# Tuning a nanobody against a phage tail terminator-like protein

The target is a phage tail terminator-like protein from *Bradyrhizobium*.

Target sequence: MPSKAVSDAFEARLQTWPNLTACPLVEINEVSPVQKPPYLEIEWPAAVEDRMSTGKPAVFRERGGARFIITVATNAAGWKAQVIAWADELRDLFRAQAFGGVETDEVSPAVIDERNREGTKFHVPFAVAYRYDVLK

Starting nanobody, numbered sequentially: EVQLAESGGGLVEPGGSLRLSCAASGRIFSILLMGWGRQAPGKQRELVATIADSGRILYVDSVKGRFTISRDNAKNTVYLQMNSLKPEDTAVYYCNAYITDLGGRESESWGQGTQVTVSS

All structures and binding effects here are computed predictions, not lab measurements.

## The CDR2 loop

Q: Is S54N bad news for binding?

A: No, the predicted news is neutral. The binder's Ser54 hydrogen-bonds to target Glu103. Asn54 still touches Glu103 but bonds to target Arg131 instead, apparently an even trade. The starting design remains the reference, the best so far, on which each new mutant is built.

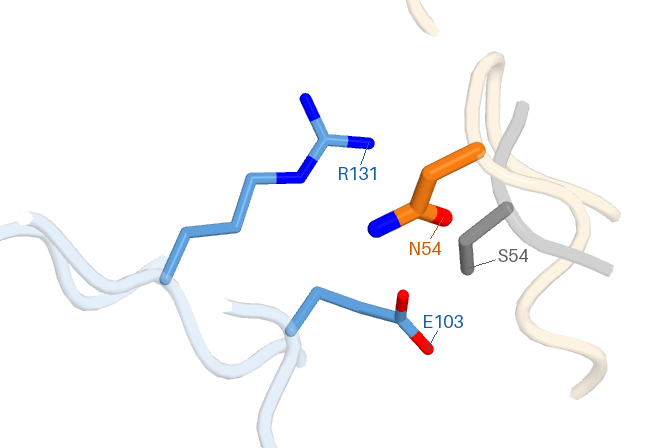
S54N beside target Glu103 and Arg131, with the old side chain gray, the new one orange and target residues blue. In every panel, a dashed line is a polar contact in that particular model; the text counts only contacts that most of the models share.

Q: Could S54D give the binder a tighter hold?

A: No, the modelled hold stays similar. Asp54 forms a salt bridge with target Arg131, but gives up the hydrogen bond to target Glu103 and puts a like charge beside it. Attraction and repulsion may cancel, and Ser54 stays.

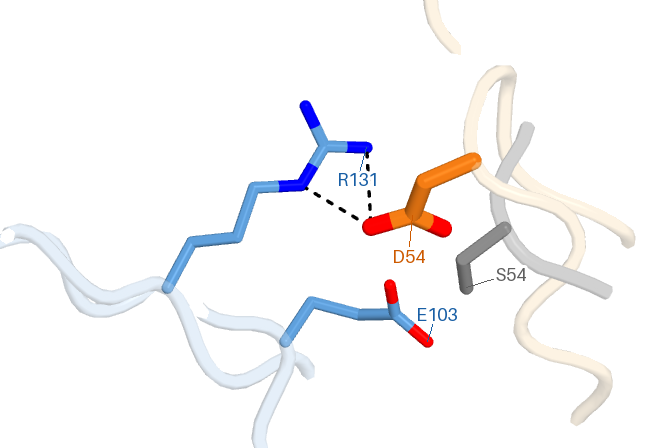
S54D with target Glu103 and Arg131.

Q: What does A52L do to binding?

A: It strengthens predicted binding. Ala52 only grazes target Arg61 and Asp133, whereas the longer Leu52 rests against Asp133, probably filling spare room. The binder's framework residues Arg45 and Leu47 also gain backbone hydrogen bonds to target Lys56 and Pro57, respectively. This mutant becomes the reference.

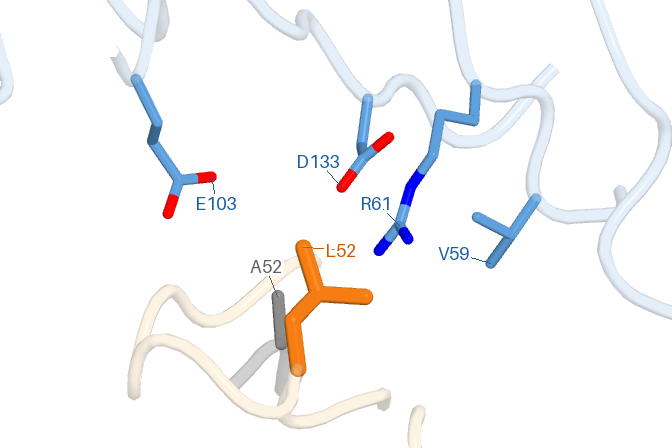
A52L among target Val59, Arg61, Glu103 and Asp133.

## CDR1 alongside CDR2

Q: What consequence does L32D have for binding?

A: Computed binding becomes stronger. Leu32 lies against target Met52, while Asp32 instead forms a salt bridge with target Arg61. The binder's Asp53 loses its own bridge to that arginine, so position 32 may simply be the better place from which to pair with it. L32D is carried forward.

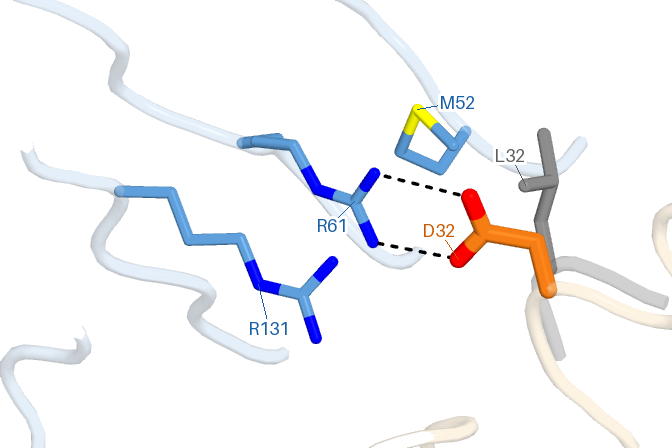
L32D with target Met52, Arg61 and Arg131.

Q: Is D32N+R56Q+Y59F bad news for binding?

A: Yes, predicted binding suffers badly. Neutral Asn32 loses the bridge to target Arg61. The binder's Arg56 hydrogen-bonds to the backbones of target Gly101 and Asp133, which the shorter Gln56 hardly reaches. Binder position 59 only brushes target Leu135 either way. The lost polar contacts are the likely cost, though their shares are unknown. The reference stands.

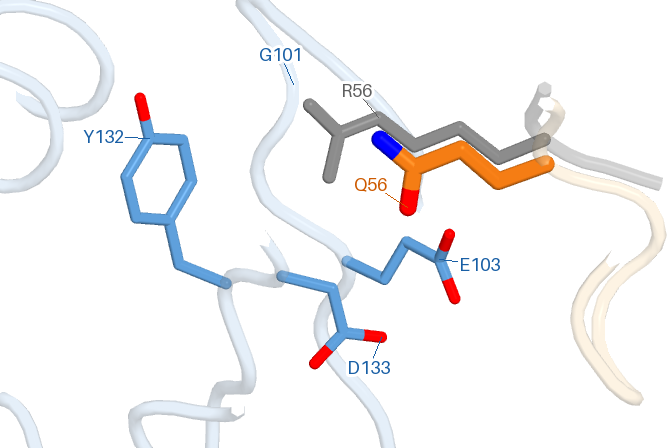
R56Q with target Gly101, Glu103, Tyr132 and Asp133.

## CDR3 and its partner loops

Q: Could T50V+Y98R+I99L tighten the hold?

A: Yes, the predicted hold is tighter. Val50 meets target Val59 as threonine did, but without a polar hydroxyl. Arg98 takes over tyrosine's contact with target Met52, and binder position 99 has no lasting contact before or after. Elsewhere, the binder's Ser54 gains a hydrogen bond to target Arg131, while its Gln44 leaves target Lys56. No single mutation can claim the credit, and all three join the reference.

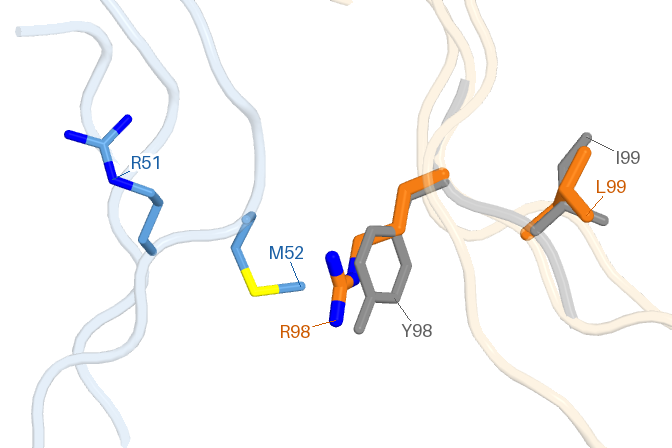
Y98R and I99L with target Arg51 and Met52.

Q: What does R98L do to binding?

A: It weakens modelled binding. Leucine seems a natural partner for target Met52, and it touches that residue as arginine does, so the contacts don't explain the drop. Arg98 stays.

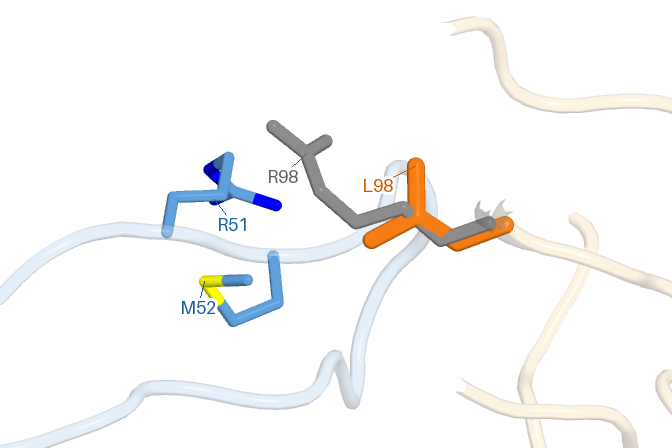
R98L with target Arg51 and Met52.

Q: What consequence does S54A+Y59Q+R98Y have?

A: Predicted binding becomes much weaker. Ala54 lacks the hydroxyl that bonds to target Glu103 and Arg131. Gln59 remains at the fringe of target Leu135, and Tyr98 still meets target Met52. The framework's backbone bonds to target Lys56 and Pro57 also vanish, and the binder's Asp53 sits near the like charge of target Glu103. Any of these changes could contribute, and none of the mutations is kept.

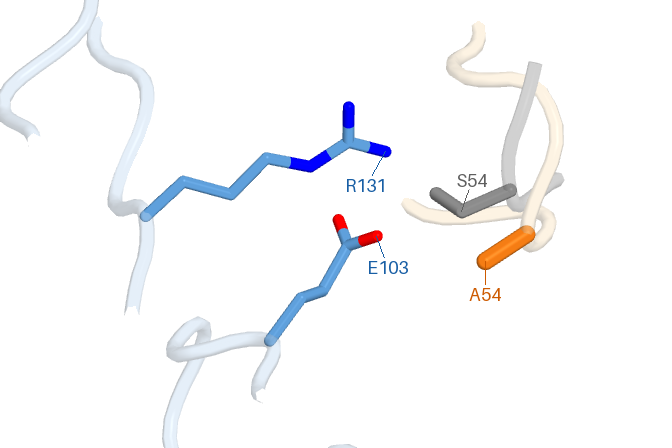
S54A with target Glu103 and Arg131.

Q: Is V50T+R105E+E108D bad news?

A: Yes, computed binding suffers. Thr50 returns a hydroxyl to the nonpolar contact with target Val59. The shorter Asp108 keeps glutamate's hydrogen bonds to target Thr54 and its contact with target Ser53, but fits less closely against Thr54. Binder position 105 reverses charge without steadily touching the target. The effects can't be separated, and the reference is unchanged.

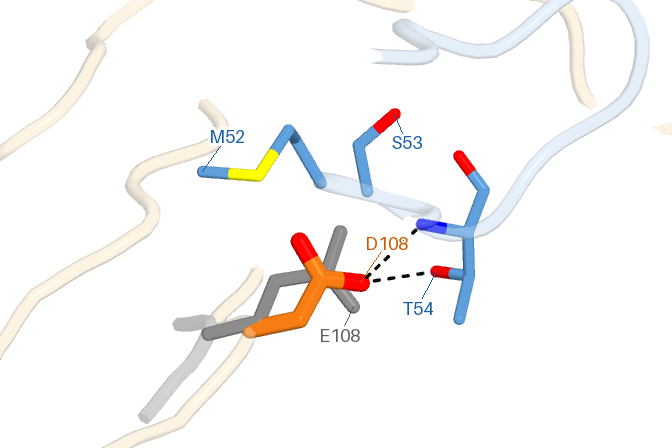
E108D with target Met52, Ser53 and Thr54.

Q: Could V50A+S54R+L58W give a tighter hold?

A: No, the predicted hold is far looser. The mutant cannot be placed reliably on the target, so its contacts are unknown. In the reference, which stays, Val50 touches target Val59, Ser54 bonds to target Glu103 and Arg131, and Leu58 lies along target Asp133, Val134 and Leu135. Shrinking the first side chain while enlarging the others plausibly spoils the fit.

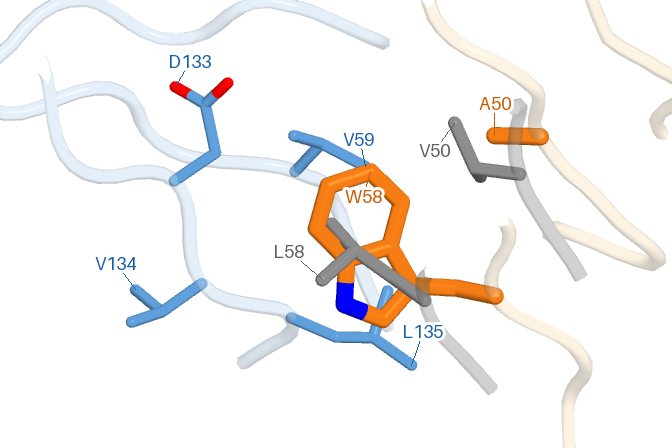
L58W and V50A with target Val59, Asp133, Val134 and Leu135.

Q: What does D32Q+R98M+E108N do to binding?

A: It weakens predicted binding. Gln32 gives up the salt bridge to target Arg61, while Met98 maintains contact with target Met52. Asn108 loses the hydrogen bonds to target Thr54 and bonds to the backbone of Met52 instead. Three charges disappear together, so the blame can't be assigned. The mutant is dropped.

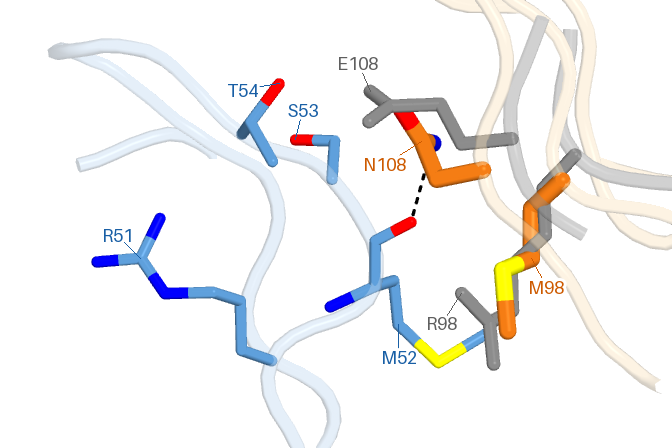
E108N and R98M with target Arg51, Met52, Ser53 and Thr54.

## Facing the target's strands

Q: What consequence does L58K have for binding?

A: Modelled binding becomes much weaker. Lys58 still lies along target Asp133, Val134 and Leu135, and even adds a hydrogen bond to the Asp133 backbone. However, the binder's Ser54 loses its bond to target Arg131, and its Arg56 loses both a bond to target Gly101 and contact with target Glu103. A charge on this partly nonpolar surface, together with disturbed neighbours, probably outweighs the new bond. Leu58 stays.

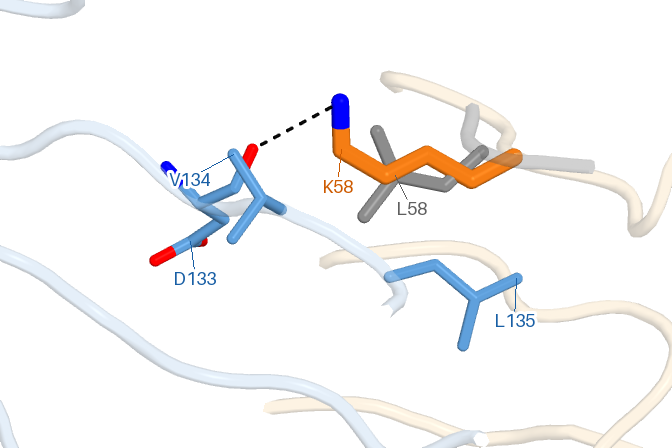
L58K with target Asp133, Val134 and Leu135.

Q: Is F29S+L33I+I57P bad news for binding?

A: No, good news: predicted binding rises. Ile33 keeps leucine's contact with target Val59 and also reaches target Met52. Binder positions 29 and 57 have no steady contact before or after, though they might alter loop shape. The gain comes despite the loss of the framework's backbone bonds to target Lys56 and Pro57. All three mutations enter the reference, their separate roles unresolved.

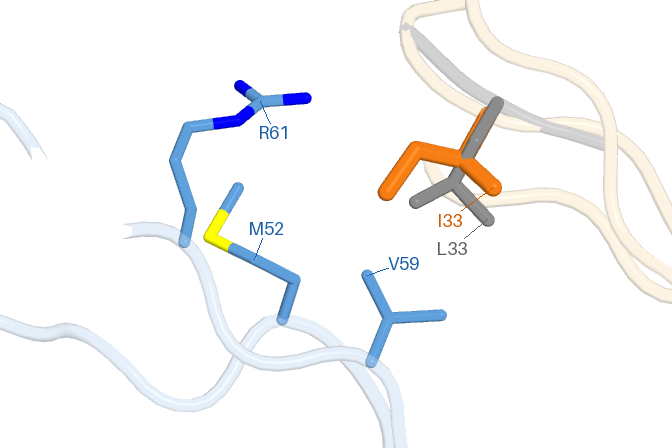
L33I with target Met52, Val59 and Arg61.

Q: Could I33L+L52F+R98Y tighten the hold?

A: No, the computed hold is looser. The binder's Phe52 touches target Val59 as well as Asp133. But Leu33 no longer reaches target Met52, and Tyr98 lacks the hydrogen bond that Arg98 now makes to that residue's backbone. Reduced contact with Met52 may outweigh whatever the ring adds. The reference stands.

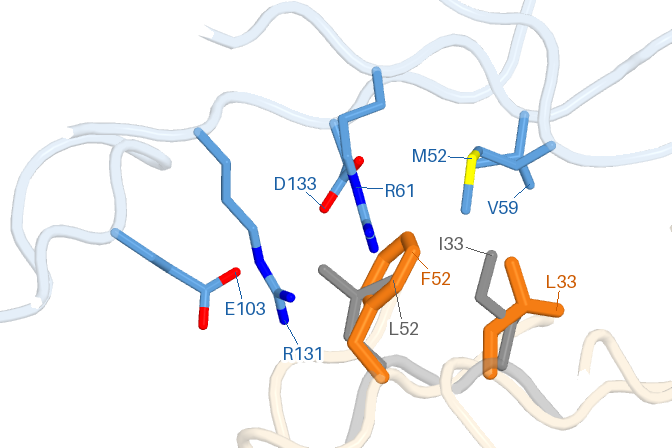
L52F and I33L with target residues including Met52, Val59 and Asp133.

Q: What does S54Y do to binding?

A: It weakens predicted binding. Tyr54 leans on target Glu103 and Arg131 but loses serine's hydrogen bond to Glu103. The binder's Arg56 trades contact with Glu103 for target Tyr132, and its Asp53 ends up near Glu103's negative charge. The ring seems too bulky for this polar cluster, and Ser54 stays.

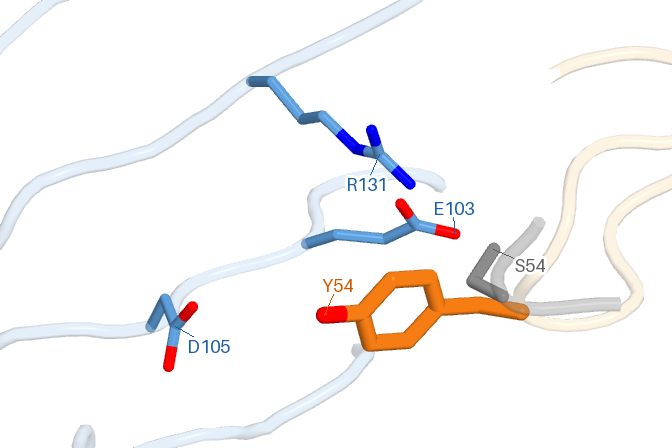
S54Y with target Glu103, Asp105 and Arg131.

Q: What consequence does D53M+R56N+Y59L have?

A: Binding is expected to become weaker. Met53 loses aspartate's salt bridge to target Arg131, and Asn56 loses arginine's bonds to the backbones of target Gly101 and Asp133. Leu59, like tyrosine, only skims target Leu135. Either polar loss could explain the result, and the mutant is not kept.

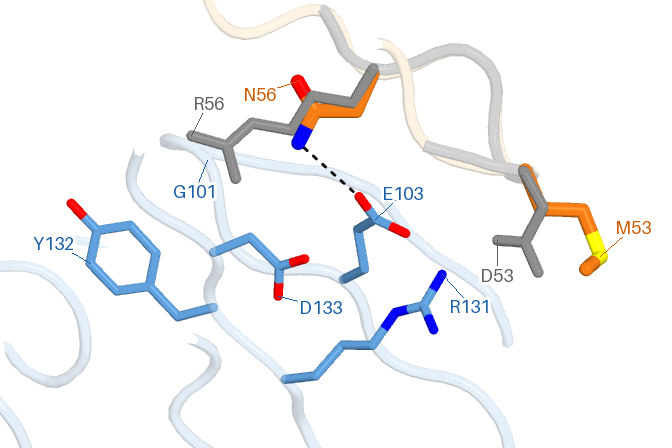
R56N and D53M with target Gly101, Glu103, Arg131, Tyr132 and Asp133.

## The whole interface

The best design carries F29S+L32D+L33I+T50V+A52L+I57P+Y98R+I99L. It is predicted to bind far better than the starting nanobody, with a confidently modelled interface.

Final sequence: EVQLAESGGGLVEPGGSLRLSCAASGRISSIDIMGWGRQAPGKQRELVAVILDSGRPLYVDSVKGRFTISRDNAKNTVYLQMNSLKPEDTAVYYCNARLTDLGGRESESWGQGTQVTVSS

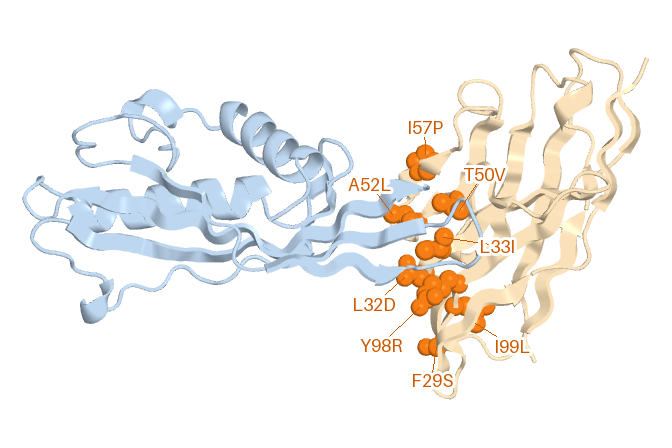
The final complex, with the target pale blue, the binder pale orange and the changed side chains as orange spheres.

What does this target want? The predictions favor aliphatic side chains against its strands and the adjoining loop: Ile33 on target Met52 and Val59, Val50 on target Val59, Leu52 on target Asp133, and Leu58 along target Asp133 to Leu135. Single mutations support both leucines, while Ile33 and Val50 are only tested in combinations.

Around these, the predictions favor matched polar partners. The binder's acidic Asp32 and Asp53 pair with target Arg61 and Arg131, respectively, and its small Ser54 bonds to target Glu103. Long side chains reach the target's backbone: Arg56 at Gly101 and Asp133, Arg98 at Met52, and Glu108 at Thr54.

On the binder, the predictions argue against lysine at 58, tyrosine at 54 and leucine at 98, and against combinations that neutralize or shorten its charged contact residues.